Scientist: The target is the chi subunit of DNA polymerase III from Rubellimicrobium, with this sequence: MPEAFFYQLNGDSPEAVLPRMLDMALGKGWRIEVRGLARDRMERLDLALWGEGGEFRPHGIAGGPHDSEQPILLTVAQGQGDRDCLMALDGAPVSEGEALVAQRVCIVFDGSDPEALSTARTQWKVLTGAGLAARYYMREDGTWSLRQERQARS

The starting design is a 70-residue minibinder: SKLEELKEVAENNPFLLIRNLADSVIFYLGKRDPEDKEILKKIIKMVKKYYKDHPELDDTFKLFKELVES

Computed backbone of the complex, before any changes:
């Protein structure tokens, strides 16, 4: 059953929260697309995802010869929409069709930006209206607080 | 040339992590951002340690270091 998880940031950057989200998704055996709008943003994220210590998150920016091998594929504006998990940053578009075939769509957005908040609210209505189960989390004091939940409609 | 060697690594090295690191070095060479330089030096050190039992990669890590530090 596809799920839509909304992650409202309040001062944190996506780089601060994505590594743990990716590790959880990889632990499920999922292939992941991380979709942003700006190339420079995705290049900075690419370097940030190498992390610390001895564990690595194999990842790559889309457009190389090995995109199909990447468990985490970073895309700009549009991906192929064929991965188990789609993590959309910065208001990157997510179609209803992509969401219905994914295992999970994660919408990560800046709650201090009124346009980002408005976009996320619209996506919530579209995706829950399409029947996806949904959860809405807010970043508070370094943790995620669940603020709203919708059941899937079958 | 060393750039041609780097592109060969990015395309054909048998280890995905090495191919991805080669791509990161290629991106760095196009921009030369000083912050990326320091981040890449740390990444190269970590990946080299991860592959310490793979001496066939020693020349590849040397190539990465030379290109980032040059």

Where do they meet?

Colleague: The binder's second and third helices lie against a patch of the target that includes Leu47, Trp50, Phe56 and Pro58. Around it are the target's acidic Glu43, Asp46 and Glu69, and a loop carrying His66. All the structures and changes in binding here are a model's predictions, not experimental observations.

Scientist: The binder's Leu16 only grazes the target's Pro58, Glu69, Gln70 and Pro71. What does aspartate in its place do?

Colleague: The modelled interaction gets far weaker, and no reliable binding arrangement emerges. A negative charge near the target's Glu69 may be unwelcome, or leucine may help support the binder's own structure.

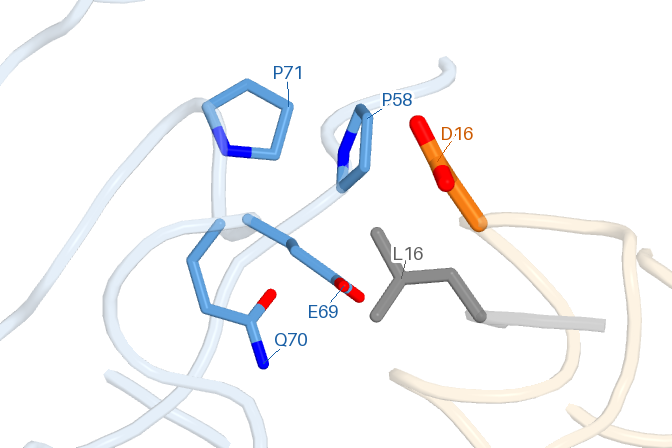
Aspartate in place of Leu16 near the target's Pro58, Glu69, Gln70 and Pro71, with the old side chain gray, the new one orange and target residues blue. The close-ups each come from a single predicted structure, whose polar contacts are dashed; only those that persist from model to model count as bonds in the text.

Scientist: The binder's Arg19 rests against the target's His66, hydrogen-bonds to it and forms a salt bridge with Glu69. What about methionine there?

Colleague: That is strongly disfavored by the calculation, which cannot place the binder with confidence. Methionine keeps much of the length but lacks a polar tip, which plausibly matters beside these polar partners.

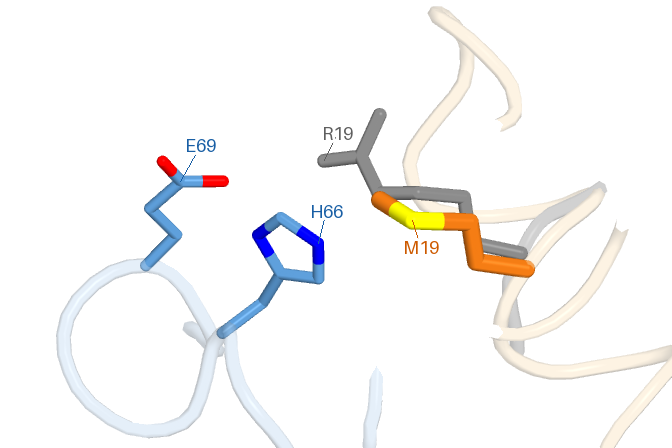
Methionine in place of Arg19, with the target's His66 and Glu69.

Scientist: And tyrosine in place of the binder's Leu17, which nestles against the target's Trp50, Phe56 and Pro58?

Colleague: It is predicted to be very damaging, and the binder's position becomes uncertain. The rigid ring may be too large for the space among those residues.

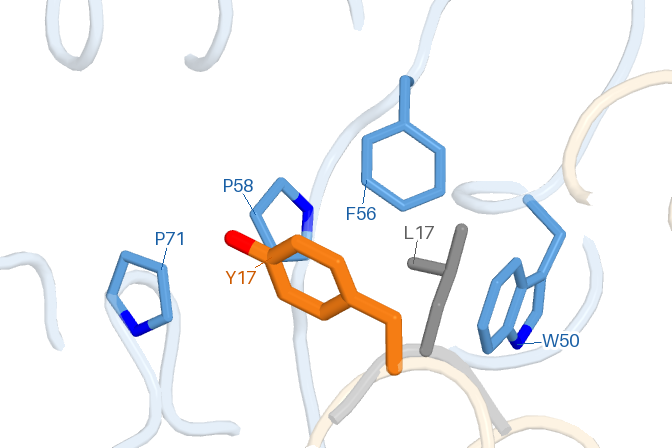
Tyrosine in place of Leu17, with the target's Trp50, Phe56, Pro58 and Pro71.

Scientist: The binder's Leu21 also touches the target's Trp50. How does isoleucine fare there?

Colleague: The modelled interaction gets much weaker, with no dependable complex. The two residues are the same size, but isoleucine branches closer to the backbone, so the position may demand a particular shape.

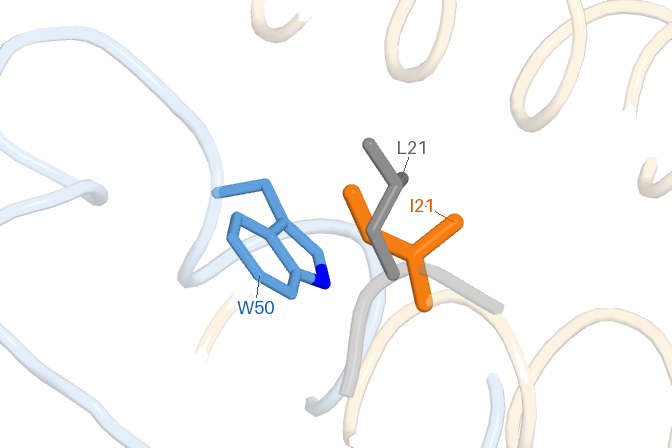
Isoleucine in place of Leu21, beside the target's Trp50.

Scientist: Back at the binder's Leu16, with its light contacts around the target's Pro58 and Glu69, what about tyrosine?

Colleague: The calculation strongly disfavors it and settles on no convincing arrangement. With both a small acid and a large ring faring badly, leucine's size and hydrophobicity seem to matter more than its sparse contacts suggest.

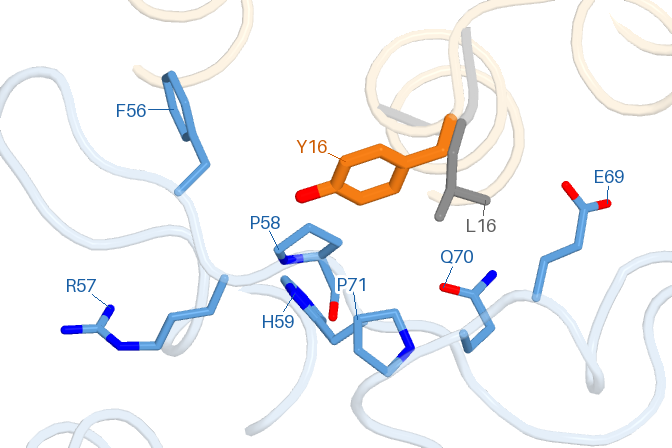
Tyrosine in place of Leu16, laid onto the parent's pose, with target residues including Phe56, Pro58, Glu69 and Gln70.

Scientist: Suppose aspartate takes the place of the binder's Leu17, against the target's Trp50, Phe56 and Pro58.

Colleague: That is predicted to be tolerated, with about the same result, so the parent sequence stays. Of those partners, aspartate keeps only Trp50. Meanwhile the binder's Leu16 settles against the target's Gln70, and its Ile43 against Leu47, which may make up for the loss.

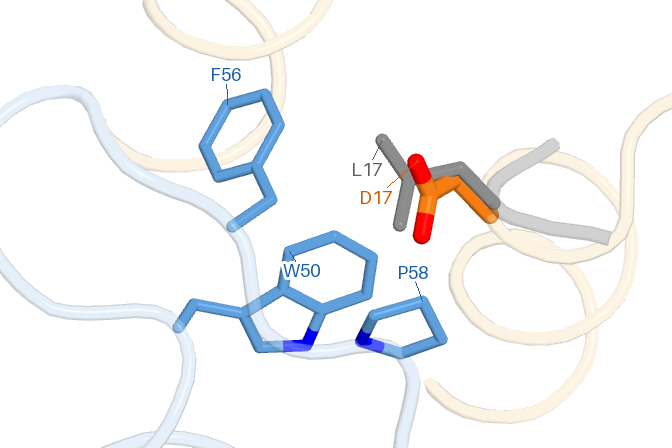
Aspartate in place of Leu17, with the target's Trp50, Phe56 and Pro58.

Scientist: The binder's Asp36 forms a salt bridge with the target's Arg44 and touches Leu47. What if it becomes leucine?

Colleague: The modelled interaction gets far weaker, and the binder has no well-defined placement. Losing the charge pair could contribute. Aspartate might also help stabilize the beginning of the binder's third helix.

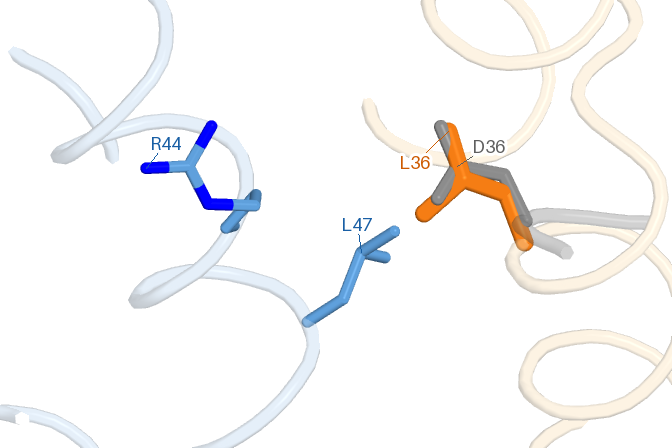
Leucine in place of Asp36, with the target's Arg44 and Leu47.

Scientist: The binder's Asn20 lies against the target's Trp50 and hydrogen-bonds to Gln70 and the backbone of His59. How does histidine do there?

Colleague: It is predicted to be highly damaging, leaving no trustworthy complex. Asparagine's compact amide can donate and accept hydrogen bonds at once, and a bulkier ring probably cannot reproduce that geometry.

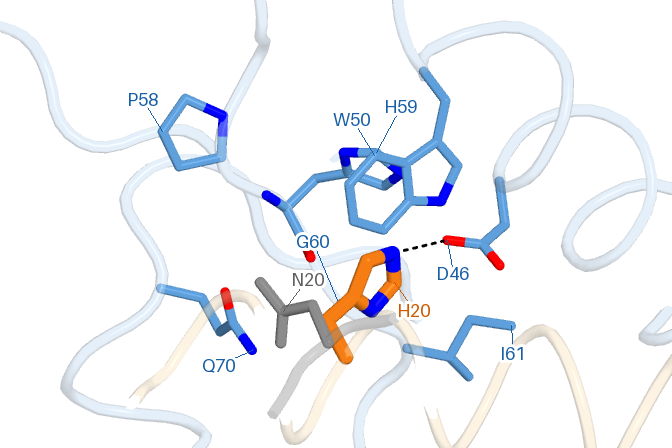
Histidine in place of Asn20, with target residues including Trp50, His59 and Gln70.

Scientist: What about alanine in place of the binder's Leu17, amid the target's Trp50, Phe56 and Pro58?

Colleague: The modelled interaction gets weaker. Alanine still touches Trp50 and Phe56 but not Pro58, while the binder's Leu16 picks up the target's His66 and Gln70. It may leave too much space unfilled, although lost hydrophobic contact cannot be the whole explanation, since aspartate is tolerated.

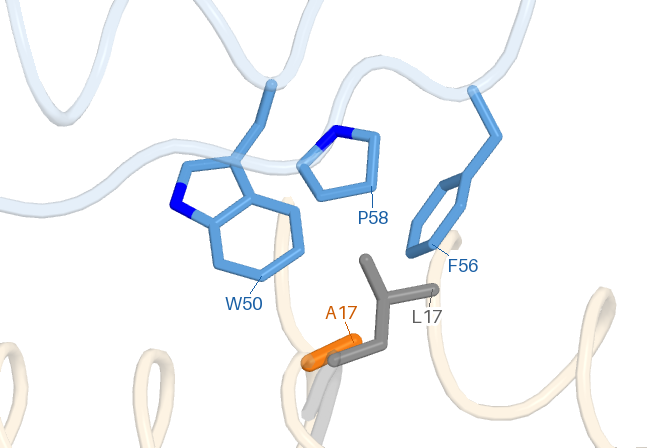
Alanine in place of Leu17, with the target's Trp50, Phe56 and Pro58.

Scientist: The binder's Tyr50 leans on the target's Phe56. What happens with histidine in its place?

Colleague: The calculation favors it, and this variant becomes the parent sequence. Histidine keeps the contact with Phe56. Elsewhere, the binder's Arg19 loses its hydrogen bond to the target's His66, and the binder's Glu35 loses a salt bridge with Arg44. The smaller ring may fit better, but the contacts do not explain the gain.

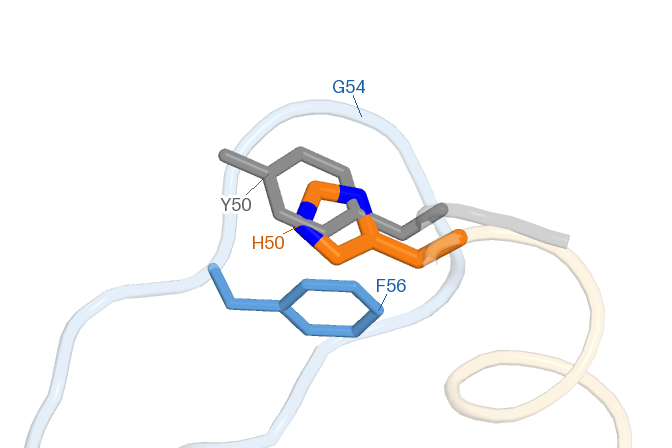
Histidine in place of Tyr50, with the target's Gly54 and Phe56.

Scientist: On that background, what does lysine do in place of the binder's Leu21, next to the target's Trp50?

Colleague: It is predicted to be severely damaging, with no reliable placement. Burying a charge there is probably costly. Taken with isoleucine, this suggests that the position needs both leucine's hydrophobicity and its shape.

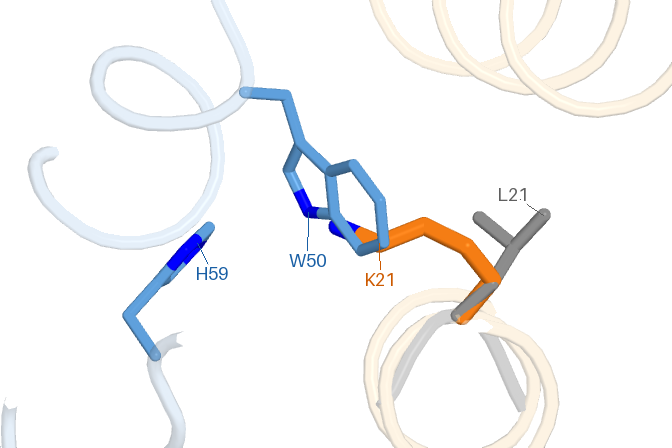
Lysine in place of Leu21, laid onto the parent's pose, with the target's Trp50 and His59.

Scientist: In this parent, the binder's Ser24 hydrogen-bonds to the target's Asp46 and Trp50. What about aspartate there?

Colleague: The modelled interaction gets stronger, so the substitution joins the parent sequence. Asp24 keeps the bond to Trp50 and adds contact with the target's Leu47, though it sits near the like charge of Asp46. The binder's Arg19 regains its hydrogen bond, Leu16 meets the target's Pro58 and Met46 meets Gly51, while the binder's Phe27 loses touch with Glu43. A carboxylate is a good acceptor for tryptophan's ring NH, which, with the added packing, may outweigh the repulsion.

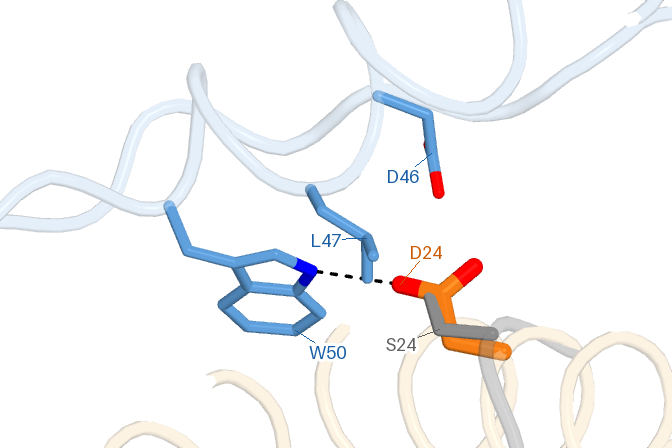
Aspartate in place of Ser24, with the target's Asp46, Leu47 and Trp50.

Scientist: The binder's Val47 sits against the target's Trp50 and Phe56. How does leucine compare?

Colleague: It is disfavored by the calculation. Leucine touches the same residues, but the binder's Phe27 loses contact with the target's Ile61. The extra bulk may nudge the binder out of position.

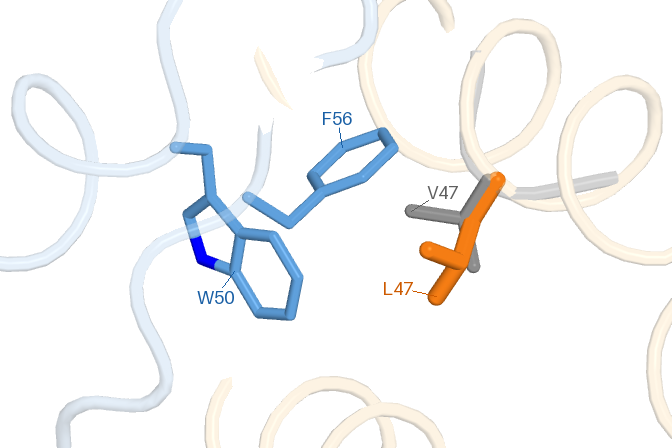
Leucine in place of Val47, with the target's Trp50 and Phe56.

Scientist: And lysine in place of the binder's Leu17, in its niche by the target's Trp50, Phe56 and Pro58?

Colleague: The modelled interaction gets far weaker. Lysine only brushes those residues. The binder's Met46 gains contact with Trp50, but its Leu16 leaves Pro58 and its Asp33 loses a salt bridge with the target's Arg44. Size and shape may matter most here: aspartate branches like leucine, whereas tyrosine and lysine are longer and alanine is shorter.

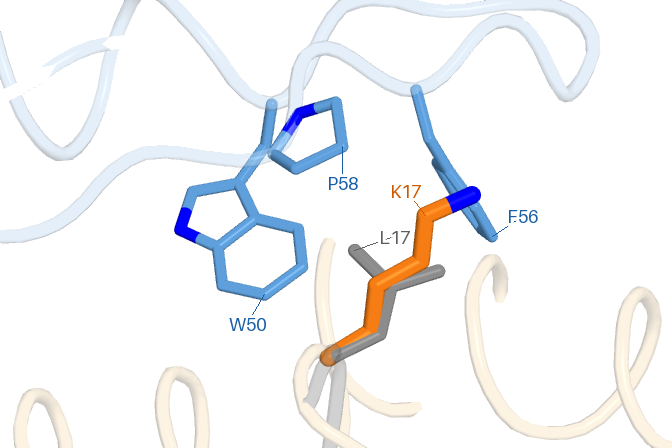
Lysine in place of Leu17, with the target's Trp50, Phe56 and Pro58.

Scientist: What about tryptophan in place of the binder's Arg19, which hydrogen-bonds to the target's His66 and pairs with Glu69?

Colleague: That is predicted to be damaging. The ring lies against His66 but makes neither polar interaction. The binder's Phe27 and Tyr28 gain contacts with the target's Glu43, while the links from binder Asp24 to Leu47, Phe27 to Ile61 and Asp33 to Arg44 disappear. As with methionine, nonpolar contact seems a poor replacement for a flexible polar tip.

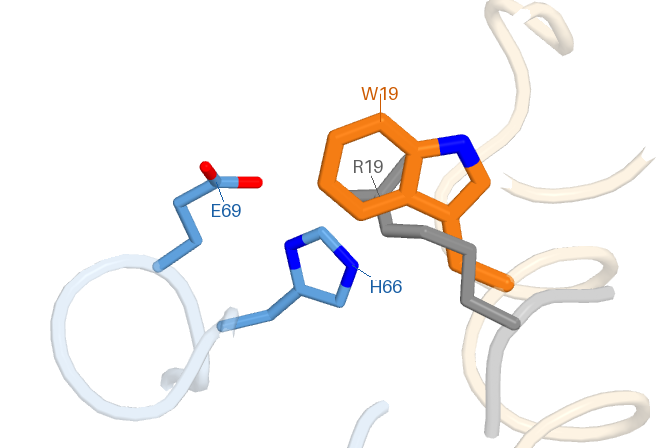
Tryptophan in place of Arg19, with the target's His66 and Glu69.

Scientist: The binder's Ile43 presses against the target's Trp50. What if it becomes aspartate?

Colleague: The calculation strongly disfavors that variant and finds no credible arrangement. It likely removes hydrophobic cover from the tryptophan and puts a charge where water cannot easily reach.

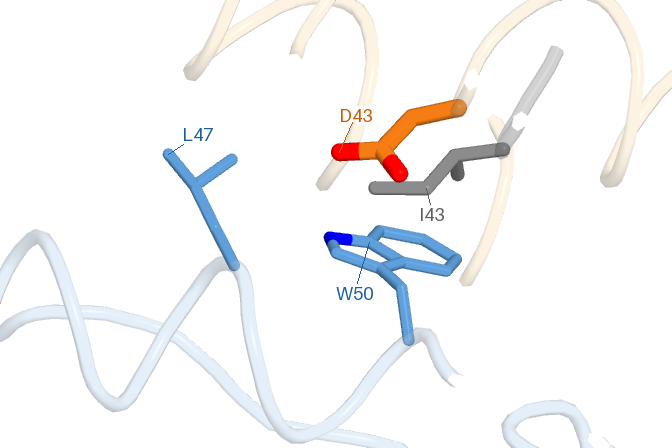
Aspartate in place of Ile43, with the target's Leu47 and Trp50.

Scientist: The binder's Met46 lies along the target's Gly51, Glu52 and Phe56. How does arginine fare in its place?

Colleague: It is predicted to be advantageous and is carried into the parent sequence. Arg46 hydrogen-bonds to the backbone of the target's Trp50 and Gly51 and lies against Glu52, Gly53 and Phe56. The binder's Leu16 and Ile39 lose contact with the target's Pro58 and Leu47, respectively. Backbone carbonyls at the end of a helix are natural partners for arginine, which probably explains the gain.

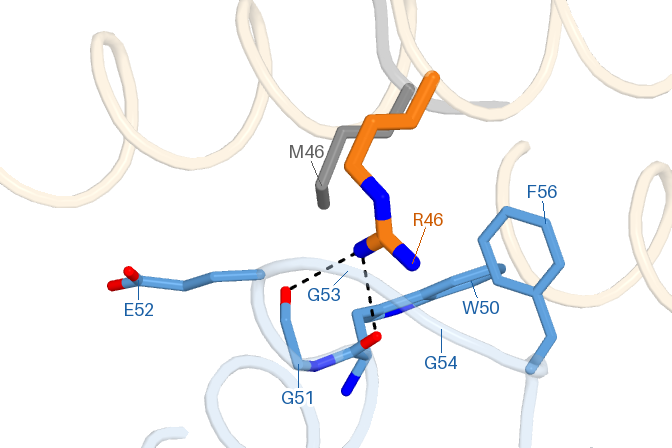
Arginine in place of Met46, with the target's Trp50, Gly51, Glu52, Gly53, Gly54 and Phe56.

Scientist: The binder's Arg19 now touches the target's His66 and keeps its salt bridge with Glu69. What does glutamine do there?

Colleague: The modelled interaction is essentially unchanged, and the parent sequence keeps arginine. Glutamine gives up the salt bridge but both touches and hydrogen-bonds to His66, while the binder's Arg46 adds a bond to the backbone of the target's Gly54. Alongside methionine and tryptophan, this suggests that a flexible hydrogen-bonding side chain matters more than the charge.

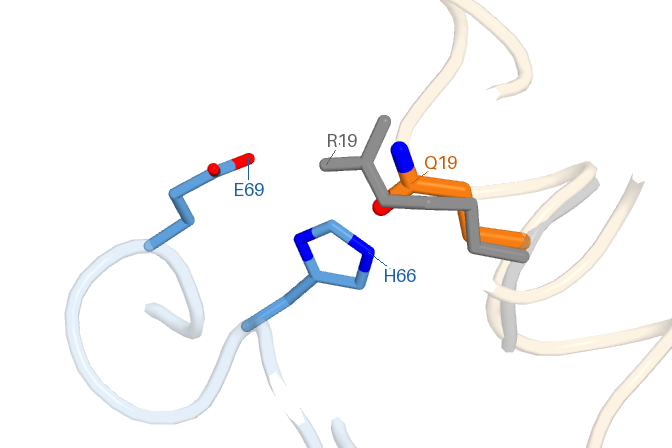
Glutamine in place of Arg19, with the target's His66 and Glu69.

Scientist: Which design comes out best overall?

Colleague: The one with histidine in place of Tyr50, aspartate in place of Ser24 and arginine in place of Met46. The calculation favors it far above the starting design and is confident of its interface.

Its sequence is: SKLEELKEVAENNPFLLIRNLADDVIFYLGKRDPEDKEILKKIIKRVKKHYKDHPELDDTFKLFKELVES

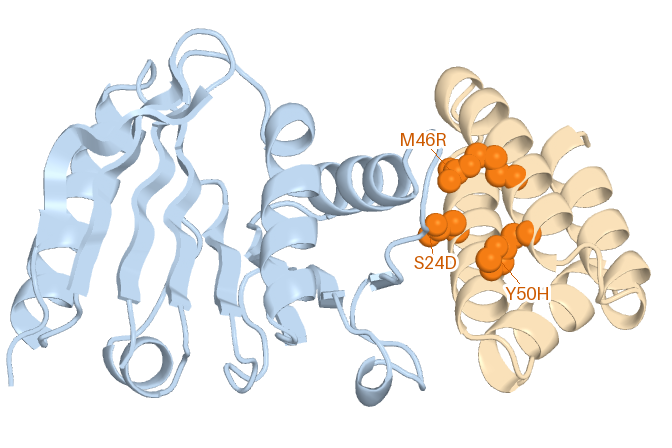
The final complex, with the target pale blue, the binder pale orange and the side chains that differ from the start as orange spheres.

Scientist: So what does this target want from a binder?

Colleague: The predictions favor a close-fitting hydrophobic surface over the target's Trp50 and Phe56, supplied by the binder's Leu17, Leu21, Ile43 and Val47, with Leu16 retained at the edge. Around it they favor well-placed polar groups on the binder: Asn20 for the target's Gln70 and His59 backbone, Asp24 for Trp50, Arg46 for the backbone at Trp50 and Gly51, and arginine or glutamine at position 19 for His66. They also prefer histidine to tyrosine at binder position 50, and aspartate to leucine at 36.

They disfavor larger side chains at binder positions 16, 17, 20 and 47, alanine at 17, altered branching at 21, and largely nonpolar replacements at 19. The charges tried in the hydrophobic positions are also predicted to be damaging, with aspartate at 17 the only exception.